# Substitutions in an antibody Fv against a Bacillaceae transcriptional regulator

The target is a transcriptional regulator from Bacillaceae, or possibly one domain of it.

Target sequence: MELNLVELPDHEKKIYEQIKKLSNPEKQMLWYLIKKTNIEGIALNPKIEKEMISLIKQEFIVINEIYKGEGFSFFILQKAPYLLRQLKKLGN

Starting Fv, numbered sequentially along each chain: VH: EVQLQQSGAELVRPGASVKLSCTTSGFTSNKYYIHWVKQRPEQGLEWIGRLLVLNRVTKYDPKFQGKATITVDTSSNTAYLHLSSLTSEDTAVYYCDGTDILEQSSYWGPGTSVTVSS VL: DIVMTQSPSSLTVTTGEKVTMTCKSSQSLREEYSTAYKLTWYQQKPGQSPKLLIYWASDRASGVPDRFTGSGSGTDFTLSISGVQAEDLAVYYCQNTVSDVFTFGAGTKLELK

Here is the predicted structure of the unmutated complex.
Amino acid sequence: MELNLVELPDHEKKIYEQIKKLSNPEKQMLWYLIKKTNIEGIALNPKIEKEMISLIKQEFIVINEIYKGEGFSFFILQKAPYLLRQLKKLGN
Amino acid sequence: EVQLQQSGAELVRPGASVKLSCTTSGFTSNKYYIHWVKQRPEQGLEWIGRLLVLNRVTKYDPKFQGKATITVDTSSNTAYLHLSSLTSEDTAVYYCDGTDILEQSSYWGPGTSVTVSS
Amino acid sequence: DIVMTQSPSSLTVTTGEKVTMTCKSSQSLREEYSTAYKLTWYQQKPGQSPKLLIYWASDRASGVPDRFTGSGSGTDFTLSISGVQAEDLAVYYCQNTVSDVFTFGAGTKLELK
């Protein structure tokens, strides 16, 4: 299944273009988090990794501040839910 | 600018408890750790533990489990280190160190001297 | 527990010399899923609090002079000071920040002749 850019909202197309400008390690980290995102768009990770810092500053991932468990909880592509769904389908 | 201020020197008896404070200013959010570090006279640094201010989750070196407790009062931006059942081995300077989780920065307090004597 | 071994325990040098000290960890300081070695260097001058010098093995903290260089990978790390100055008199500590317990090395004391 290929990414269908025509059906994305305009603001999500802009976010997709910004994601393409990330470094390869940053893209790999974002993809890793996308693959482990639950139905609510949330992923857990034990630590803040170096590659996550740019993702957090650009709000591609957002720390879930009400999470009280081990490690960190992130909302993934919170401003681009349709893009997130398409990307998850591409990962099988 | 980020600054950490620590409470004054403590002279205590063996078996007592002490509560040390570390007041932060200048952090722009609650996304930072407070670490506590022990340094005995003319010795190296020992990491005691940390607290994430965001969610108050703590981690400790097992050597300090039961000895040390780290808490925070966010209304006053003050972290605390509670030391129980003091012995001569607890005589040290205790530092707090604030570290932002995003900006790989580290800000140390001036240290609090604790002397445990009979 | 990750053991951090620093060597030498002390160095005596003349201003202007290059100084090299090492830090070895009992385990890799990089998680398989990460690109960074989580090795931190601190400087503690006499009577002062420690100060951050180097993070992620090789990145200088803000305000740290270019003469301080961190390097290494895996379990073997080096701090170098090119052209030592009088204000560099300190004990230098390495610290693991990869595990749940952030162990310090025993320190390397730098003295001037």
């Amino acid at each position: 299944m290929e990414l269908n850019l025509v059906e994305l909202p305009d603001h999500e197309k802009k976010i997709y273009e910004q994601i393409k400008k990330l470094s390869n390690p940053e893209k790999q980290m974002l993809w890793y988090l996308i693959k482990k995102t639950n139905i609510e768009g949330i992923a857990l990770n034990p630590k803040i990794e170096k590659e996550m810092i740019s993702l957090i500053k650009q709000e591609f991932i957002v720390i879930n501040e009400i999470y009280k468990g081990e490690g960190f909880s992130f909302f993934i592509l919170q401003k681009a839910p349709y893009l997130l769904r398409q990307l998850k389908k591409l990962g099988n | 600018e980020v600054q950490l201020q620590q409470s004054g020197a403590e002279l205590v008896r063996p078996g007592a408890s002490v509560k040390l404070s570390c007041t932060t200013s200048g952090f722009t959010s609650n996304k930072y750790y407070i670490h506590w570090v022990k340094q005995r006279p003319e010795q190296g640094l020992e990491w005691i533990g940390r607290l994430l201010v965001l969610n108050r989750v703590t981690k400790y070196d097992p050597k300090f489990q039961g000895k040390a407790t780290i808490t925070v009062d966010t209304s006053s931006n003050t972290a605390y280190l509670h030391l129980s059942s003091l012995t001569s081995e607890d005589t040290a300077v205790y530092y707090c160190d604030g570290t932002d989780i995003l900006e790989q920065s580290s800000y140390w307090g001036p240290g609090t001297s604790v002397t445990v004597s009979s | 527990d990750i053991v951090m071994t620093q060597s030498p325990s002390s160095l005596t040098v003349t201003t202007g010399e290059k100084v090299t000290m090492t830090c070895k960890s009992s385990q890799s300081l990089r998680e398989e899923y990460s690109t960074a070695y989580k090795l931190t260097w601190y400087q503690q001058k006499p009577g002062q609090s420690p100060k951050l010098l180097i993070y992620w093995a090789s990145d200088r903290a803000s305000g740290v002079p270019d003469r301080f260089t961190g390097s290494g990978s895996g379990t073997d790390f080096t701090l170098s000071i090119s052209g030592v100055q009088a204000e560099d008199l300190a004990v230098y500590y390495c610290q693991n920040t990869v595990s749940d317990v952030f162990t310090f090395g025993a320190g390397t004391k730098l003295e001037l002749k």

All structures and binding effects described here are computed predictions, not measurements.

## 1. VH L52R, V57N and L102N

In the starting design, which is the current lead, VH Leu52 in CDR-H2 rests against target Phe72, and VH Val57 grazes target Lys68 and Gly69. VH Leu102 in CDR-H3 lies against target Ile56. The binder is changed by L52R, V57N and L102N, and what follows for predicted binding is a large impairment.

VH Arg52 stays on Phe72 and hydrogen-bonds to the target's Gly71 backbone, VH Asn57 bonds to target Glu70, and VH Asn102 shifts to target Ile53. Elsewhere, VL Lys38 loses its salt bridge with target Glu49. The new hydrogen bonds may not repay the cost of placing polar groups against hydrophobic side chains. The mutant is dropped.

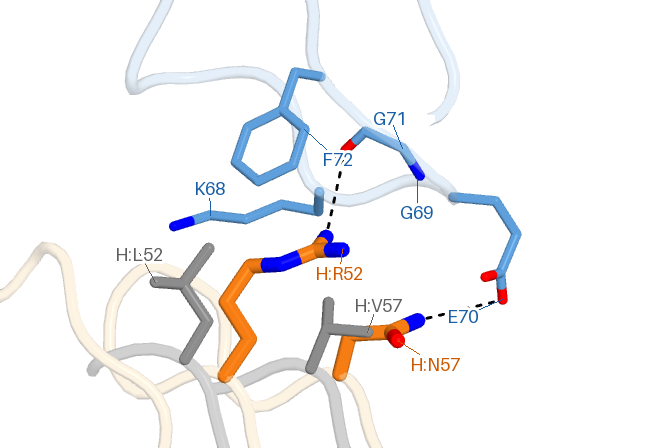
VH L52R and V57N beside target Lys68 to Phe72, with old side chains in gray, new ones in orange and target residues in blue. These views use one predicted model apiece and draw its polar contacts as dashes; the text goes by what most predictions agree on, which may be fewer bonds.

## 2. VH Y33V and VL A36E

VH Tyr33 in CDR-H1 only brushes target Phe72, while VL Ala36 in CDR-L1 sits against target Lys50. The pairing of Y33V and A36E is predicted to be unfavorable for binding.

VH Val33 has no lasting target contact. VL Glu36 forms a salt bridge with Lys50, but VL Glu31 now lies near the like charge of target Glu49. Extra acid may suit this region poorly, or the lost tyrosine ring may have supported the binder's loops. The current lead stays.

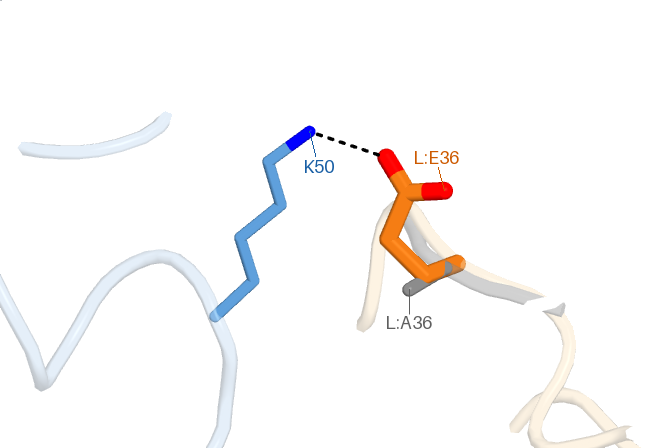
VL A36E beside target Lys50.

## 3. VH K31V and VL S34T

VH Lys31 in CDR-H1 lies against target Ile63 and forms a salt bridge with target Glu65. VL Ser34 in CDR-L1 hydrogen-bonds to target Glu49. Owing to K31V and S34T, the modelled complex weakens sharply.

The mutant cannot be placed on the target with confidence, so any explanation is tentative. Valine lacks lysine's reach and charge, and threonine's extra methyl could crowd the serine site. Neither substitution is kept.

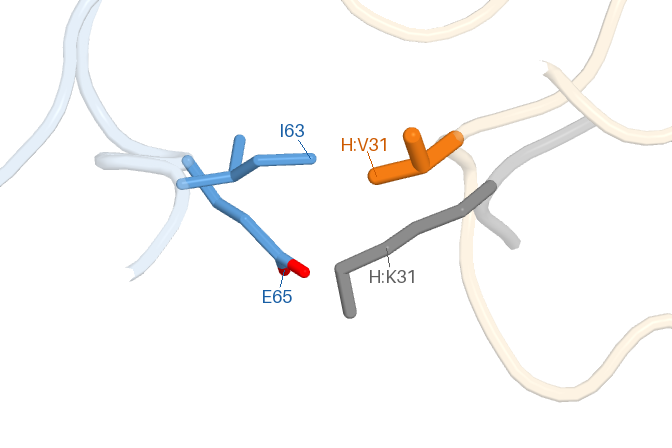
VH K31V with target Ile63 and Glu65.

## 4. VL E31Y and S99A

VL Glu31 in CDR-L1 and VL Ser99 in CDR-L3 each make only glancing contact with target Lys47. With E31Y and S99A, the binder is expected to bind about as tightly as the current lead.

VL Tyr31 settles against Lys47, while VL Ala99 remains peripheral. The ring's packing may merely replace a loose attraction between glutamate and lysine. The current lead is unchanged.

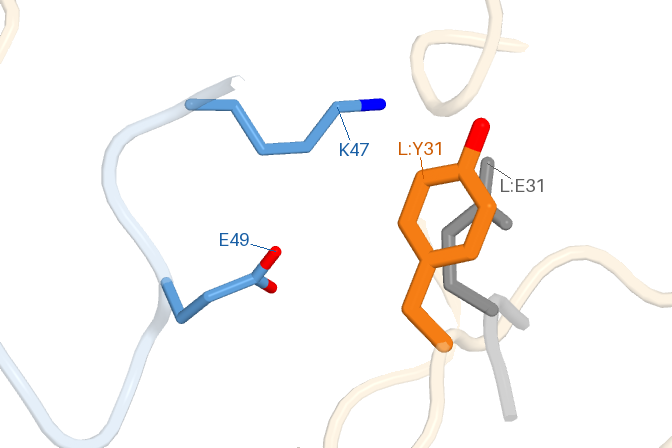
VL E31Y near target Lys47 and Glu49.

## 5. VH K59F and VL S99T

VH Lys59 in CDR-H2 forms a salt bridge with target Glu70, and VL Ser99 skims target Lys47. Making the K59F and S99T substitutions has no net effect on predicted binding.

VH Phe59 finds no steady partner. VL Thr99 makes a backbone hydrogen bond to Lys47 as VL Val98 loses one, and VH Ile101 gains packing against target Ile48. The Glu70 salt bridge therefore seems dispensable here, although the new packing could mask its loss. The mutant is not carried forward.

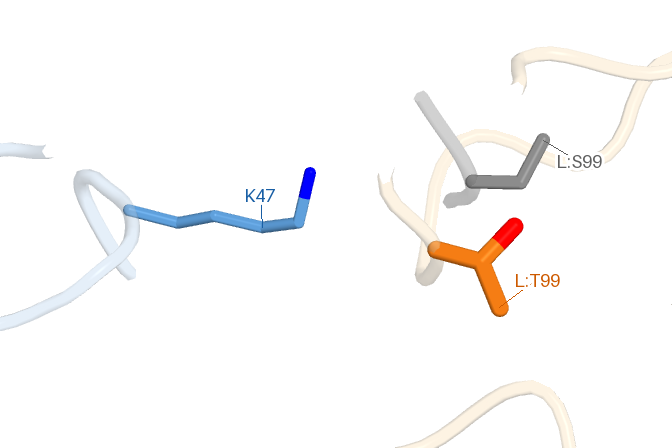
VL S99T beside target Lys47.

## 6. VH L52D and N55D

VH Leu52 contacts the ring of target Phe72, and VH Asn55, also in CDR-H2, lightly touches target Tyr67, Lys68 and Gly69. Together, L52D and N55D are predicted to be strongly unfavorable for binding.

No reliable pose emerges. Aspartate is a poor partner for a phenyl ring, and two new negative charges may be repelled by a target loop that carries Glu65 and Glu70. Both substitutions are discarded.

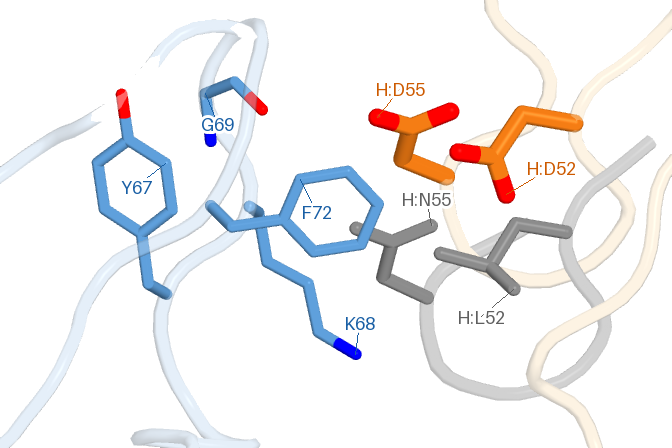
VH N55D and L52D with target Tyr67, Lys68, Gly69 and Phe72.

## 7. VH K31F and L102R

VH Lys31 spans target Ile63 and Glu65, pairing its charge with the latter, while VH Leu102 leans on target Ile56. Owing to K31F and L102R, the complex is predicted to weaken.

VH Phe31 touches both of the lysine's partners but cannot form the salt bridge. VH Arg102 leaves Ile56 and only grazes target Ile53 and Ile63. CDR-H2 gains contacts with target Lys68 and Gly69, which apparently do not make up for the lost ion pair and leucine packing. The current lead stands.

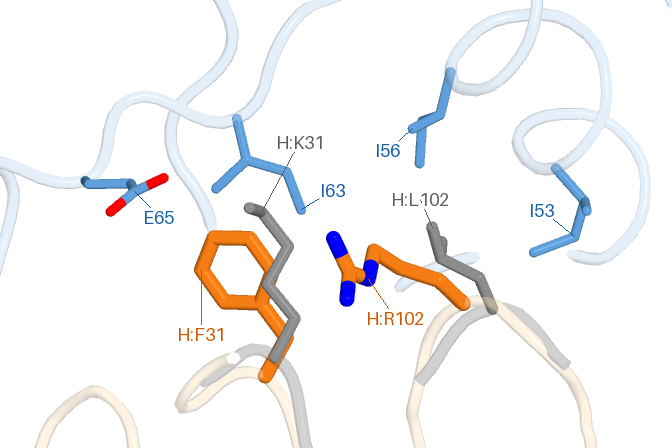
VH K31F and L102R with target Ile53, Ile56, Ile63 and Glu65.

## 8. VL A36G and K38W

Within CDR-L1, VL Ala36 rests on target Lys50, and VL Lys38 forms a salt bridge with target Glu49. With A36G and K38W, the binder is expected to bind more tightly.

VL Trp38 lies across target Lys47, Ile48 and Glu49 and hydrogen-bonds to Glu49, while VL Gly36 just brushes target Lys50 and Glu51. CDR-H3 also engages further, with VH Ile101 and Leu102 against Ile48 and VH Gln104 against target Ile53. An indole offers a broad surface along with a hydrogen-bond donor, and glycine may let the loop settle closer, though their contributions cannot be separated. This mutant becomes the current lead.

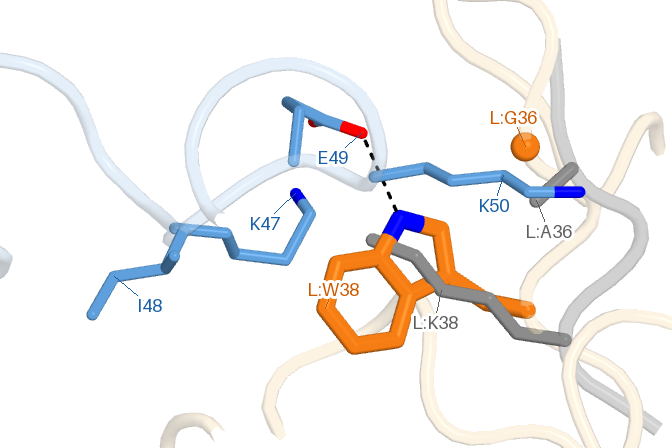
VL K38W and A36G with target Lys47, Ile48, Glu49 and Lys50.

## 9. VL W38R and V98Y

VL Trp38 covers target Lys47 to Glu49, and VL Val98 in CDR-L3 makes a backbone hydrogen bond to Lys47. After W38R and V98Y, predicted binding shows essentially no net change.

VL Arg38 lies along Lys47, hydrogen-bonds to the target's Ile48 backbone and restores a salt bridge with Glu49. VL Tyr98 trades the backbone bond for packing against Lys47. Arginine may approximate tryptophan as another large, flat-ended donor, or the tyrosine may offset a loss. The current lead is retained.

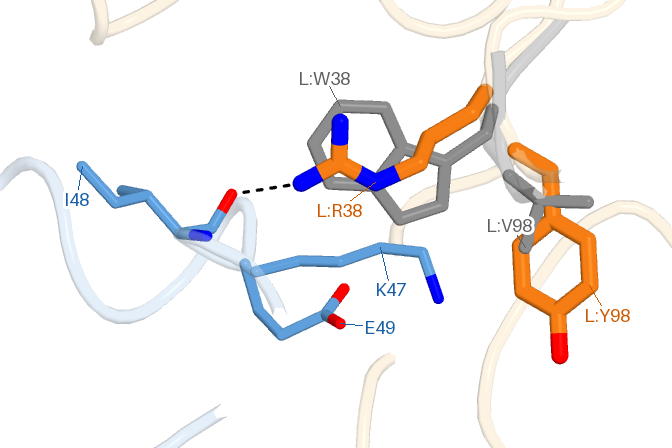
VL W38R and V98Y with target Lys47, Ile48 and Glu49.

## 10. VL V98Y and F102N

VL Val98 holds target Lys47 through a backbone hydrogen bond, whereas VL Phe102, also in CDR-L3, has no steady target contact. The combination of V98Y and F102N is favorable for predicted binding.

VL Tyr98 again lies against Lys47, VL Asn102 stays off the target, and VH Ile101 gains contact with target Phe72. An aromatic ring suits lysine's long hydrocarbon stem, but V98Y brought no net gain alongside W38R, so an indirect effect of F102N on loop arrangement is also possible. Both substitutions enter the current lead.

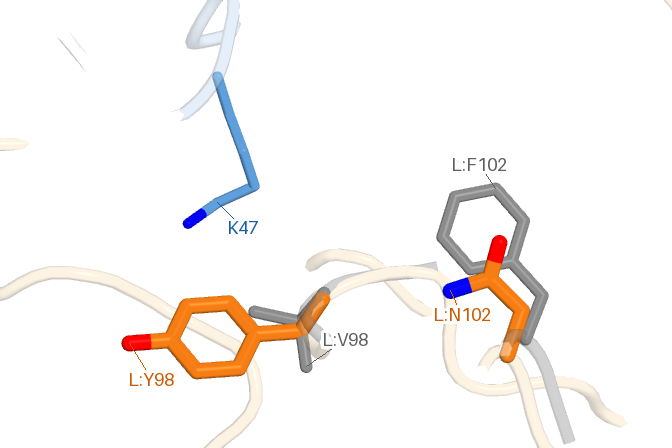
VL V98Y and F102N with target Lys47.

## 11. VH L54R, T99Y and I101L

VH Leu54 in CDR-H2 touches target Glu65 and makes a backbone hydrogen bond to target Lys68. In CDR-H3, VH Thr99 has no persistent target contact, and VH Ile101 lies against target Ile48 and Phe72. Owing to L54R, T99Y and I101L, the modelled complex strengthens.

VH Arg54 hydrogen-bonds to the target backbone at Tyr67, Gly69 and Gly71 and rests against Phe72. VH Leu101 keeps only Phe72, and VH Tyr99 remains off the target. VH Val57 gains target Glu70 and VL Tyr98 adds a backbone bond to target Lys47, while CDR-H3 releases target Ile53 and Ile56. Arginine's multiple donors suit the accessible backbone of a glycine-rich loop, but the gain belongs to the three substitutions as a set. All pass into the current lead.

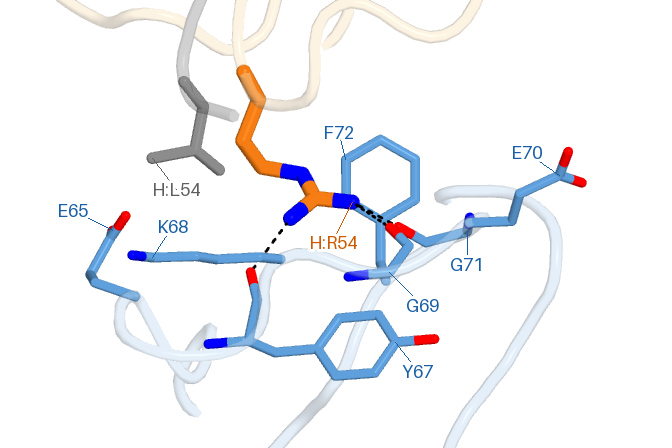
VH L54R with target Glu65 and Tyr67 to Phe72.

## 12. VH N55R and VL S34M

VH Asn55 now lies against target Lys68 and hydrogen-bonds to the target's Gly69 backbone. VL Ser34 touches target Glu49 and hydrogen-bonds to target Glu51. With N55R and S34M, the binder is expected to bind far less tightly.

VH Arg55 bonds to the backbone of target Tyr67 and Gly69, while VH Arg54 loses its hold on target Gly69, Gly71 and Phe72. The adjacent arginines probably compete for the same loop. VL Met34 contacts target Met29 and Glu49 but cannot replace the serine's hydrogen bond. The mutant is set aside.

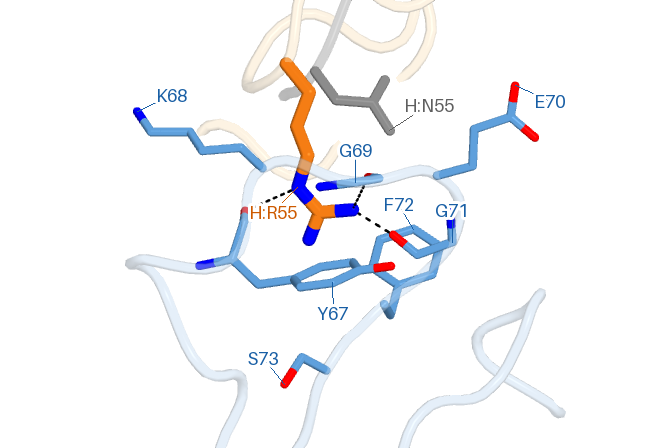
VH N55R with target Tyr67 to Ser73.

## 13. VL Y33V and T35F

In CDR-L1, VL Tyr33 nestles against target Met29, Tyr32 and Glu49 and hydrogen-bonds to target Asn45. VL Thr35 touches target Pro25 and bonds to target Glu51 through both backbone and side chain. Introducing Y33V and T35F has little or no net effect on predicted binding.

VL Val33 keeps Met29 and Tyr32 and adds a backbone bond to target Gln28. VL Phe35 keeps Pro25 and the backbone bond to Glu51. Hydrophobic packing and main-chain bonding seem to matter more here than the two hydroxyls. The current lead carries on unchanged.

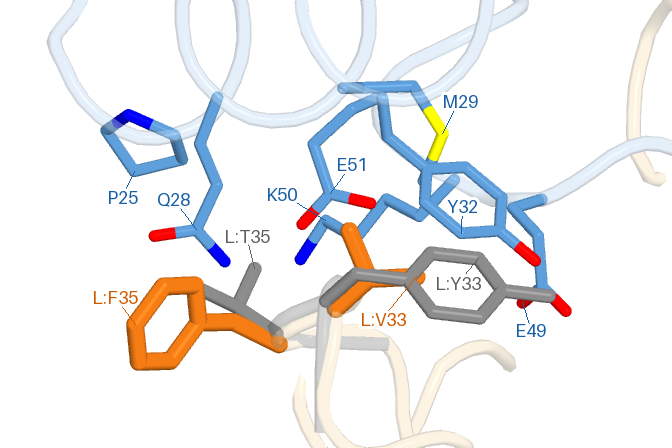
VL Y33V and T35F with target Pro25, Gln28, Met29, Tyr32 and Glu49 to Glu51.

## 14. VH K59V with VL Y33E and G36R

VH Lys59 pairs with target Glu70. VL Tyr33 contacts target Met29, Tyr32, Asn45 and Glu49, and VL Gly36 skirts target Lys50 and Glu51. Taken together, K59V, Y33E and G36R are predicted to be highly unfavorable for binding.

Neither VH Val59 nor VL Glu33 holds a target contact. VL Arg36 forms a salt bridge with Glu51 but presses against the like charge of Lys50. Since VH Lys59 was replaced without net cost in mutant 5, the likelier causes are the lost packing at VL position 33 and the bulky charge at VL position 36. None of the substitutions is adopted.

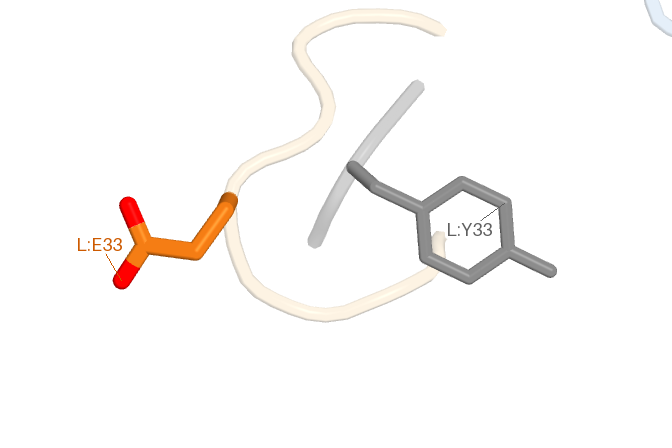
VL Y33E, with the old binder laid onto the new pose and no target residue close enough to be drawn.

## 15. VH R54L and VL W38F

VH Arg54 bonds to the target backbone at Tyr67, Gly69 and Gly71 and touches target Phe72. VL Trp38 spans target Lys47 to Glu49, with a hydrogen bond to Glu49. With R54L and W38F in place, the modelled complex holds about as well as before.

VH Leu54 contacts target Glu65 and Phe72 and makes a backbone bond to target Lys68. VL Phe38 keeps packing against Lys47 and Glu49, while VH Leu101 picks up target Ile48 and VL Glu31 forms a salt bridge with Lys47. Neither the arginine's bonds nor the indole's appear essential, which cautions against crediting L54R alone for the gain in mutant 11. The current lead stays.

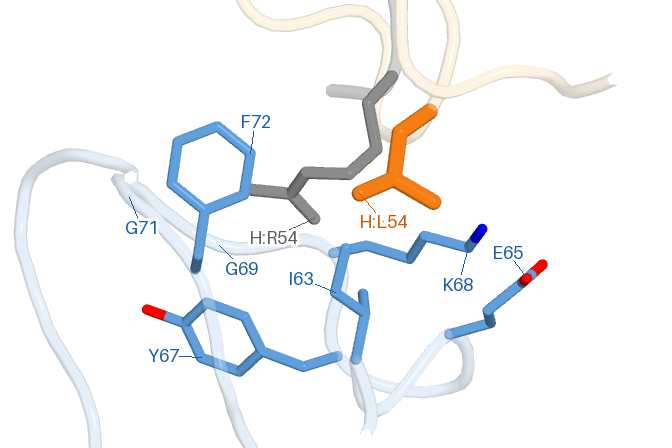
VH R54L with target Ile63, Glu65, Tyr67, Lys68, Gly69, Gly71 and Phe72.

## The final design

The best design overall is mutant 11, which carries VH L54R, T99Y and I101L with VL A36G, K38W, V98Y and F102N. It is predicted to bind far better than the starting Fv, and its interface is modelled with confidence.

Final sequences: VH: EVQLQQSGAELVRPGASVKLSCTTSGFTSNKYYIHWVKQRPEQGLEWIGRLLVRNRVTKYDPKFQGKATITVDTSSNTAYLHLSSLTSEDTAVYYCDGYDLLEQSSYWGPGTSVTVSS VL: DIVMTQSPSSLTVTTGEKVTMTCKSSQSLREEYSTGYWLTWYQQKPGQSPKLLIYWASDRASGVPDRFTGSGSGTDFTLSISGVQAEDLAVYYCQNTYSDVNTFGAGTKLELK

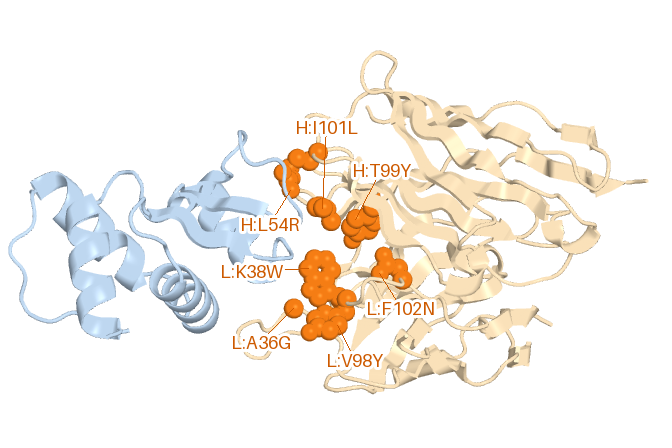
The final complex, with the target in pale blue, the binder in pale orange and side chains that differ from the start as orange spheres.

## What the predictions favor against this target

The predictions favor a light chain that covers target Lys47 to Glu51 and the nearby helical patch. VL position 38 suits a large side chain with a flat face: tryptophan is retained, and phenylalanine and arginine are tolerated in the combinations tried. Beside it, the models favor glycine at VL 36, serine at VL 34 near the target's glutamates, and tyrosine at VL 98 by Lys47. VL 33 appears to need a nonpolar surface against target Met29 and Tyr32, while VL 35 accepts threonine or phenylalanine with its backbone bond to Glu51 intact. VL Trp56 and Asp59 complement target Lys50 with packing and charge.

On the heavy chain, the models favor hydrophobic residues at VH 52 and 101 around target Phe72, and lysine at VH 31 across target Ile63 and Glu65. The target loop from Tyr67 to Gly71 suits arginine or leucine at VH 54 with asparagine at VH 55. The salt bridge from VH Lys59 to target Glu70 looks optional.

The features to avoid, each inferred from mutants with several substitutions, are charge at VH 52 or VL 36, acid at VH 55 or VL 33, adjacent arginines at VH 54 and 55, polar replacements for VH Leu102, and loss of VH Lys31 or VL Ser34. An added salt bridge or hydrogen bond is no assurance of tighter predicted binding, especially when it costs packing or disturbs a neighbor.